The target is a NIPSNAP protein from Halobacteria.

Target sequence: MTTHERYVYEVTYDVVDPHREEYETWLPETTEQWILTPTVAGFSSEQSVTDESPEMRLRLEFETLADWLVFVESDPFTHRLEQLQDMTDTLTTHLWKPTAISLNPTADGGVSMAAHTSGVHDD

Starting minibinder sequence: STPEERRGIKLLNRALTLIWKAERGKATAEQMDDMIAELQRFLAEARDRRLRGLASEEEEQIEVAAIAFLARLQRVRAQ

Backbone model:
Amino acid sequence: MTTHERYVYEVTYDVVDPHREEYETWLPETTEQWILTPTVAGFSSEQSVTDESPEMRLRLEFETLADWLVFVESDPFTHRLEQLQDMTDTLTTHLWKPTAISLNPTADGGVSMAAHTSGVHDD
Amino acid sequence: STPEERRGIKLLNRALTLIWKAERGKATAEQMDDMIAELQRFLAEARDRRLRGLASEEEEQIEVAAIAFLARLQRVRAQ
Repeated sequence: MTTHERYVYEVTYDVVDPHREEYETWLPETTEQWILTPTVAGFSSEQSVTDESPEMRLRLEFETLADWLVFVESDPFTHRLEQLQDMTDTLTTHLWKPTAISLNPTADGGVSMAAHTSGVHDD
Repeated sequence: STPEERRGIKLLNRALTLIWKAERGKATAEQMDDMIAELQRFLAEARDRRLRGLASEEEEQIEVAAIAFLARLQRVRAQ
């Protein structure tokens, strides 16, 4: 497959209020660790502005499915995810693969030139 | 991507999520047995497609991941 197409692993959740302060320390520390991890090609975090669930979305990008597999089995991911599960109620993941051709439904506000992806949804 | 690739990626995501729960002691034996059976069925189909020359390179990568997740889940289940 082409090396410019990326798999996207999307992690969404709501932070529970008793753990809010802990979460606000967790996010920047986790970001720093994950962006330095060799298998991770990209990372972003987004917060809902409408106070609707999910409150947060993390997006991890991988050049190949093999990179994703190595990462999700690694200590950098496993330990941080366990911490996140303890601080959240509605943790959900989606693994996305770009489509060859599609209309991207992100029509406003954001980066409209983002890579096209095909989502896999699971609760 | 093909329907087969999408189905496989969905299975990988579901399997990994269950493995996380199982490793924390939060999955039932029935949940683990059901996923093990699902992974085994998926792998049987993936092998058949690969041996017939019908599997894409991405399908083969999905097969490798499913093998890894099956082994990991079976290890947790045996505890």

Each effect reported here rests on a predicted interface, so structures and outcomes alike are computed rather than measured.

Round 1 makes the binder substitutions E5N, I9R and Q61F. On helix 1, E5 forms a salt bridge with target K97, and I9 lies against target L95 and K97. On helix 3, Q61 grazes target L65 and A66. The variant is predicted to engage the target far less tightly than the starting binder, which remains the working design. No reliable binding geometry emerges. A charge in place of nonpolar I9 may be costly, but the three effects cannot be separated.

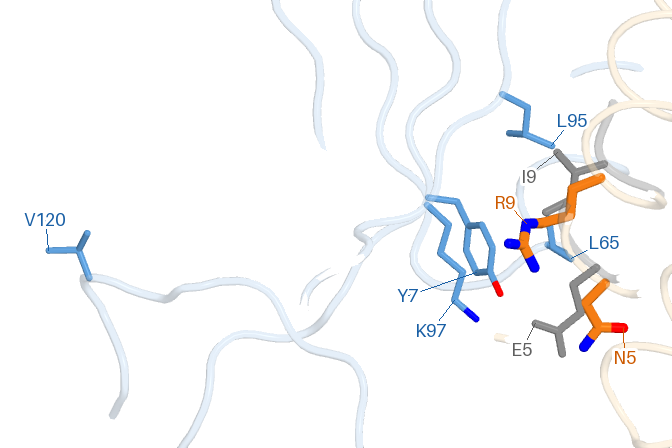
I9R and E5N near target L65, L95 and K97, with old side chains gray, new ones orange and target residues blue. Each close-up shows one of several predicted models, with close polar atoms joined by dashes; the description keeps to bonds found in a majority of the models.

Round 2 combines R6T, I9V and A65L. Binder R6 has no lasting partner, I9 meets target L95 and K97, and A65 on helix 3 rests against target L69. Predicted affinity is greatly reduced, and the binder's placement becomes uncertain. Valine may underfill one site, or leucine may crowd the other.

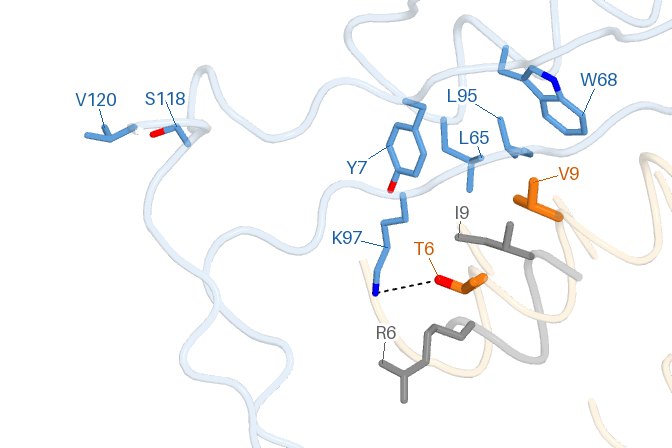
I9V and R6T near target Y7, L95 and K97.

Round 3 tests I9Q alone, changing the side chain that covers target L95 and K97. Should the binder carry this substitution, its affinity is expected to fall steeply. The new contacts cannot be assigned, but a polar amide is probably a poor partner for the target's leucine.

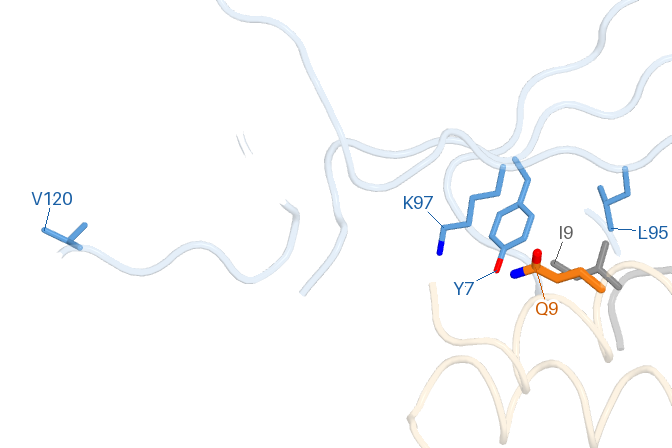
I9Q near target Y7, L95 and K97.

Round 4 introduces R6G, K10R and E58K. Binder R6 and K10 make no persistent contact, whereas E58 on helix 3 hydrogen bonds to target Y7 and forms a salt bridge with target K97. Swapping these in leaves a weaker predicted binder, with no dependable placement. The charge reversal plausibly repels target K97, although glycine could also loosen helix 1.

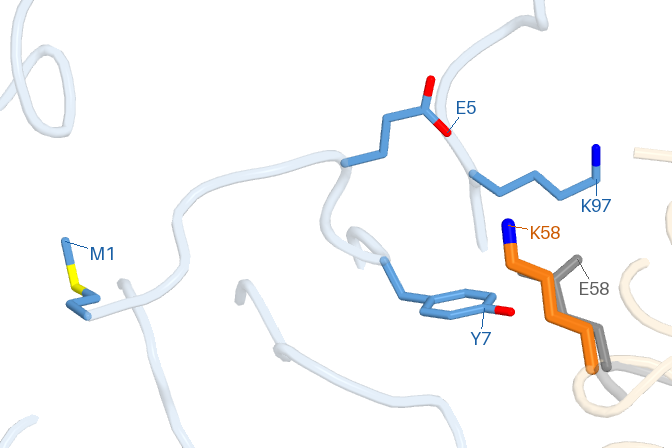
E58K near target Y7 and K97.

Round 5 brings W20Y, K21A and E60K. Binder W20, on helix 1, sits against target Y9, F77, L81 and T93, while K21 and E60 have no regular partners. With these substitutions, modelled binding improves greatly, and all three enter the working design. Y20 keeps only the contact with target L81, and binder N13 gains a hydrogen bond to the backbone of target L95. The smaller ring may let the helix settle better against that strand, though the altered surface charges could also contribute.

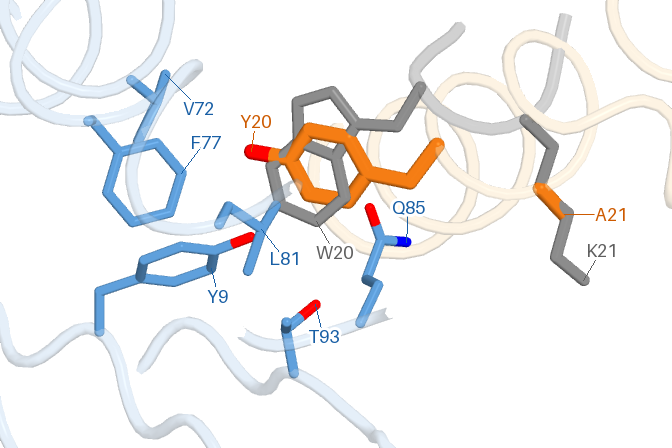
W20Y and K21A near target Y9, F77, L81 and T93.

Round 6 makes Y20P, R24K and A65V. Binder Y20 touches target L81, R24 lies along target Q85 and forms a salt bridge with D86, and binder A65 meets target L69. This variant is predicted to associate far less readily than the working design, and its position on the target is unresolved. Proline probably distorts helix 1, while lysine's shorter reach and valine's added bulk may compound the damage.

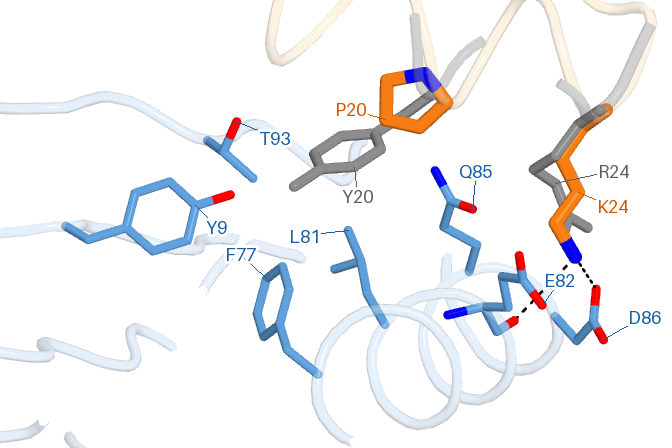
R24K and Y20P near target L81, Q85 and D86.

Round 7 tests T17V on helix 1, where threonine hydrogen bonds to target T93. The binder bearing T17V is predicted to hold the target far less tightly than the working design does. No trustworthy complex is obtained. Because valine resembles threonine in shape but lacks its hydroxyl, loss of the hydrogen bond is the likely cause.

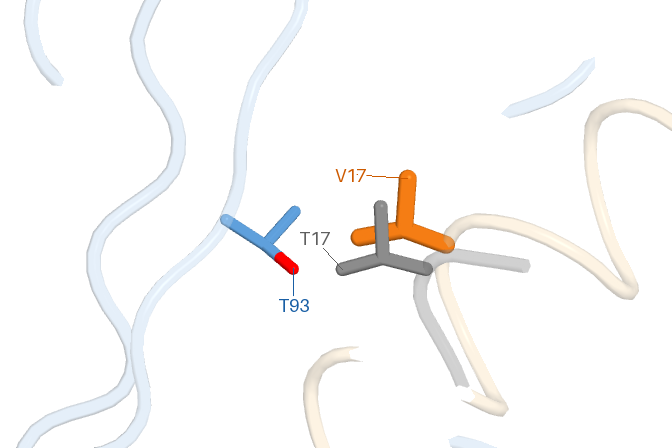
T17V beside target T93.

Round 8 introduces I62S on helix 3, where isoleucine presses against target L65. Computed affinity improves, and S62 is carried forward. Serine only brushes target L65, while binder I9 gains contact with that leucine and leaves target K97. The smaller side chain may make room for I9 to fit the nonpolar surface better.

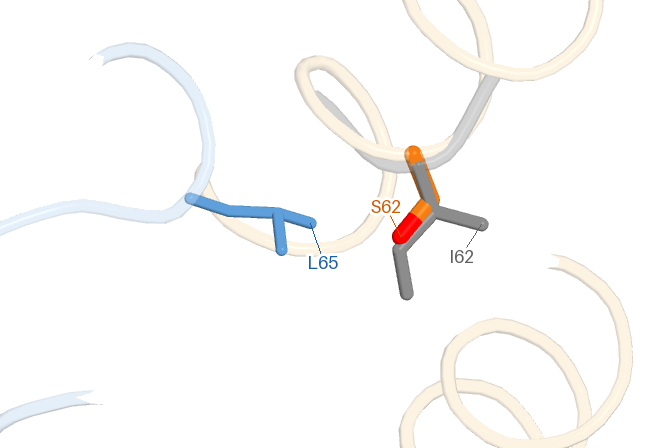
I62S beside target L65.

Round 9 combines Y20Q, R24P and E58K. Binder Y20 contacts target L81, R24 meets target Q85 and D86, and E58 engages target Y7 and K97. With all three in place, affinity is expected to drop sharply. The bound arrangement is uncertain, but the substitutions plausibly break salt bridges at both ends of the interface as well as removing an aromatic contact.

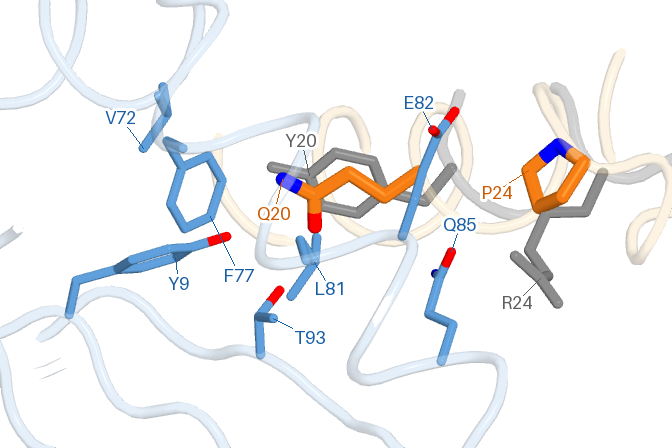
Y20Q and R24P near target F77, L81 and Q85.

Round 10 tests R24N alone, replacing the arginine that lies along target Q85 and pairs with target D86. The exchange leaves a much weaker predicted binder. N24 makes no sustained contact, presumably because asparagine has neither the length nor the positive charge to engage the aspartate.

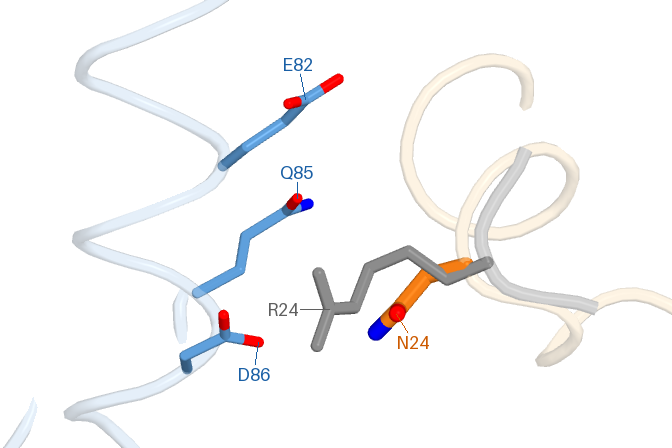
R24N near target E82, Q85 and D86.

Round 11 makes Y20F, removing the hydroxyl from the ring that rests on target L81. Modelled binding holds about steady, and the working design keeps tyrosine. F20 touches target F77 and L81, and binder F69 gains contact with target E73. The hydroxyl therefore appears dispensable.

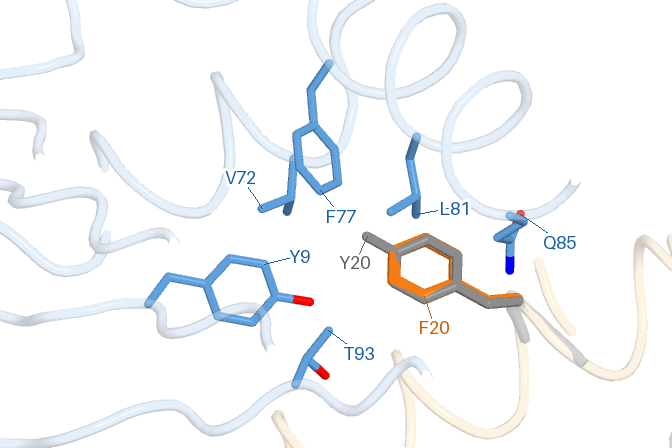
Y20F near target Y9, F77 and L81.

Round 12 brings L12M, N13V and F69L. On helix 1, L12 lies against target W68, and N13 hydrogen bonds to the backbone of target L95. On helix 3, F69 covers target W68 and L69. The variant is predicted to associate far less readily, with no well-defined complex. Valine cannot supply asparagine's side-chain hydrogen bond, and the other substitutions may disturb the fit around the target's tryptophan.

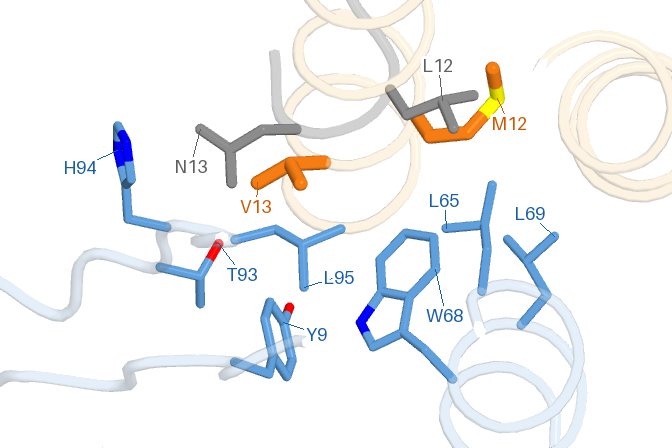
N13V and L12M near target W68, H94 and L95.

Round 13 pairs I9E with M32R. Binder I9 now nestles against target L65 and L95, while M32 on helix 2 has no stable target contact. This binder is predicted to engage far less tightly than the working design and cannot be placed reliably. Burying a carboxylate between leucines is probably costly, though M32R might also affect the binder's fold.

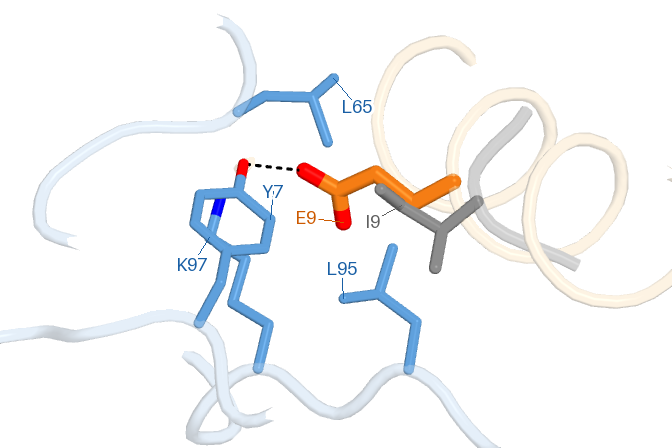
I9E near target L65, L95 and K97.

Round 14 combines I9E, Y20Q and Q74R. Binder I9 meets target L65 and L95, Y20 meets target L81, and Q74 on helix 3 lacks a regular partner. Computed affinity is greatly reduced, and the new contacts are unresolved. The likely reason is that polar side chains now face the target's leucines at both 9 and 20.

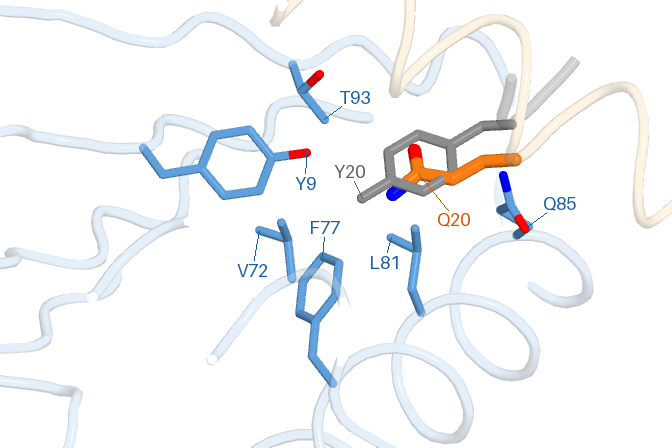
Y20Q near target Y9, F77 and L81.

Round 15 makes R14K on helix 1 and L54E in a loop, where neither original residue consistently touches the target. Should the binder carry both, its affinity is expected to stay about the same, and neither is retained. The new side chains also lack lasting contacts, which probably explains the tolerance.

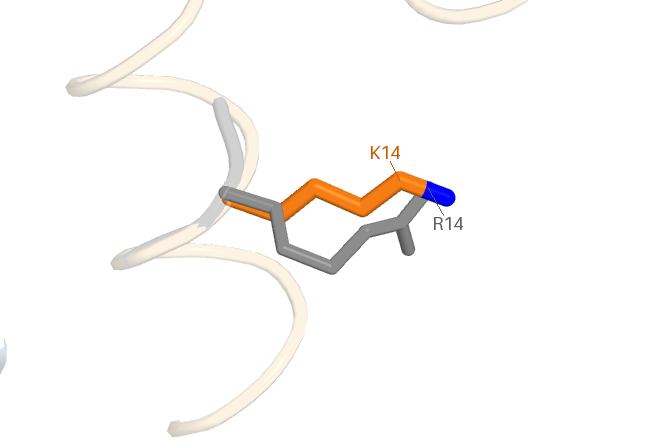
R14K, with no target residue close enough to be drawn.

Round 16 introduces R7E and T17S on helix 1. R7 has no persistent partner, and T17 now only skims target T93. Swapping in the pair gives a stronger predicted binder, which becomes the working design. S17 hydrogen bonds to target T93, while binder E7 remains without a partner. Serine may position its hydroxyl more easily than threonine, consistent with the cost of valine here, but a contribution from R7E cannot be excluded.

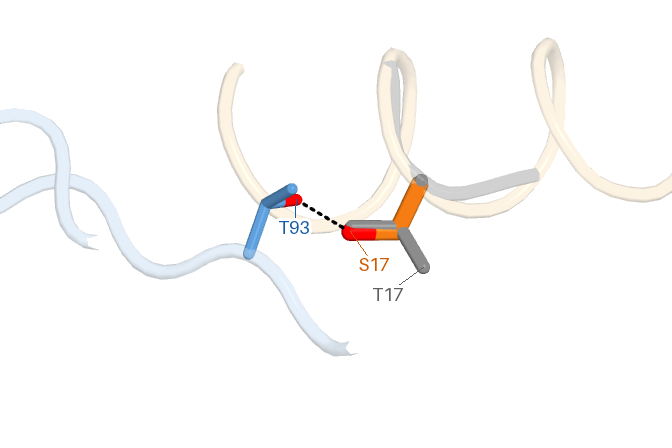
T17S beside target T93.

Round 17 pairs S1V with F69I. At the binder's amino terminus, S1 touches target K97, while F69 spans target W68 and L69. With these substitutions, modelled binding weakens greatly, and no convincing arrangement is found. Isoleucine, like leucine earlier, may be a poor replacement for the flat ring, although neither is tested alone.

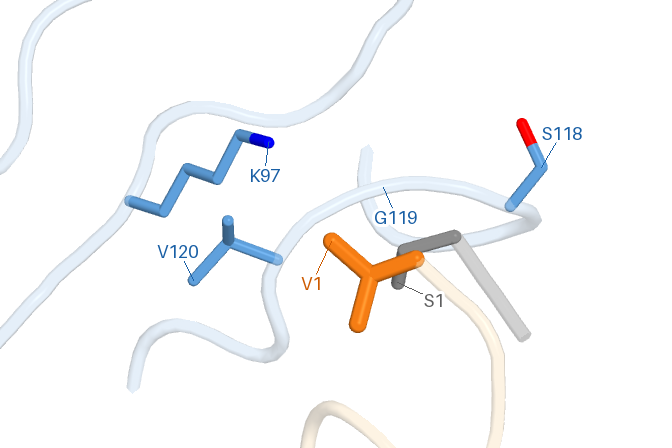
S1V near target K97, S118 and V120.

Round 18 combines Y20Q, L54E and S62I. Binder Y20 rests on target L81, L54 has no regular partner, and S62 lightly touches target L65. The variant is predicted to associate less readily than the working design. Q20 still meets target L81, I62 presses on target L65 again, and binder L16 gains contact with target Y9. Binder Q61, however, loses its packing against target A66 and its hydrogen bond to that residue's backbone. Since L54E was tolerated alongside R14K, the lost ring and the restored bulk at 62 are the likelier causes.

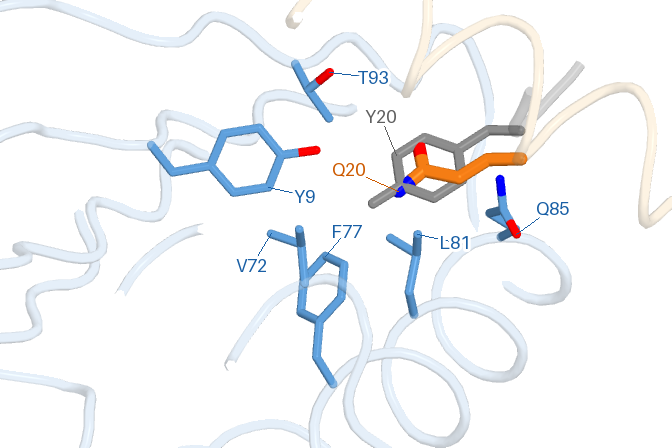
Y20Q near target Y9, V72 and L81.

Round 19 tests R72N on helix 3, where arginine forms a salt bridge with target E73. The binder bearing R72N is predicted to engage less tightly than the working design. N72 has no enduring contact, suggesting that a short neutral side chain cannot replace the charge pair.

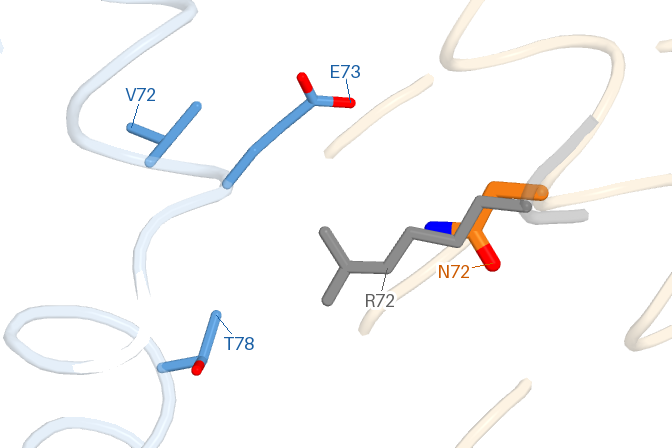
R72N near target V72, E73 and T78.

The best design overall is the one from round 16, carrying R7E, T17S, W20Y, K21A, E60K and I62S. Its interface is confidently modelled, and it is predicted to bind far better than the starting binder.

Final sequence: STPEEREGIKLLNRALSLIYAAERGKATAEQMDDMIAELQRFLAEARDRRLRGLASEEEKQSEVAAIAFLARLQRVRAQ

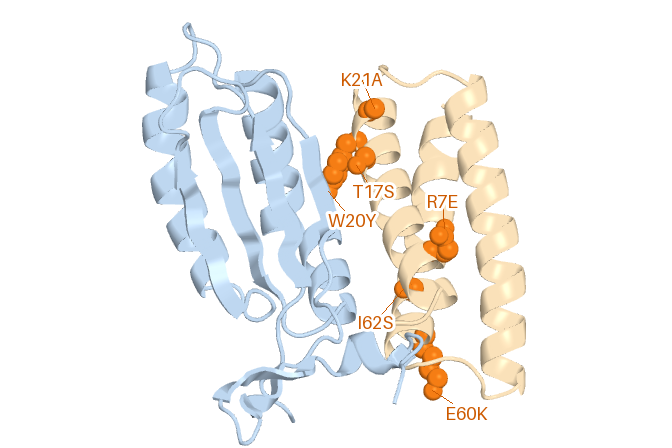
The final complex, with the target pale blue, the binder pale orange and side chains that differ from the start as orange spheres.

Against this target, the predictions favor a nonpolar face built from binder helices 1 and 3. I9 meets target L65 and L95, L12 and L16 cover target W68, and A65 and F69 lie against target L69. Isoleucine is preferred at 9, where every variant with a replacement fares much worse, though only glutamine is tested alone. Position 20 accepts tyrosine or phenylalanine against target L81, and a small serine is favored over isoleucine at 62. Support for keeping L12, a small A65 and an aromatic F69 comes only from combined substitutions.

Around that face, the predictions favor well-matched polar partners: a hydroxyl at binder position 17 for target T93, and arginines at 24 and 72 for target D86 and E73. With less direct evidence, they also favor N13 for the backbone of target L95, Q61 for the backbone of target L65 and A66, and E58 for target Y7 and K97. They argue against polar or charged residues at 9, valine at 17, short neutral replacements for those arginines and, more tentatively, a positive charge at 58 or proline within helix 1.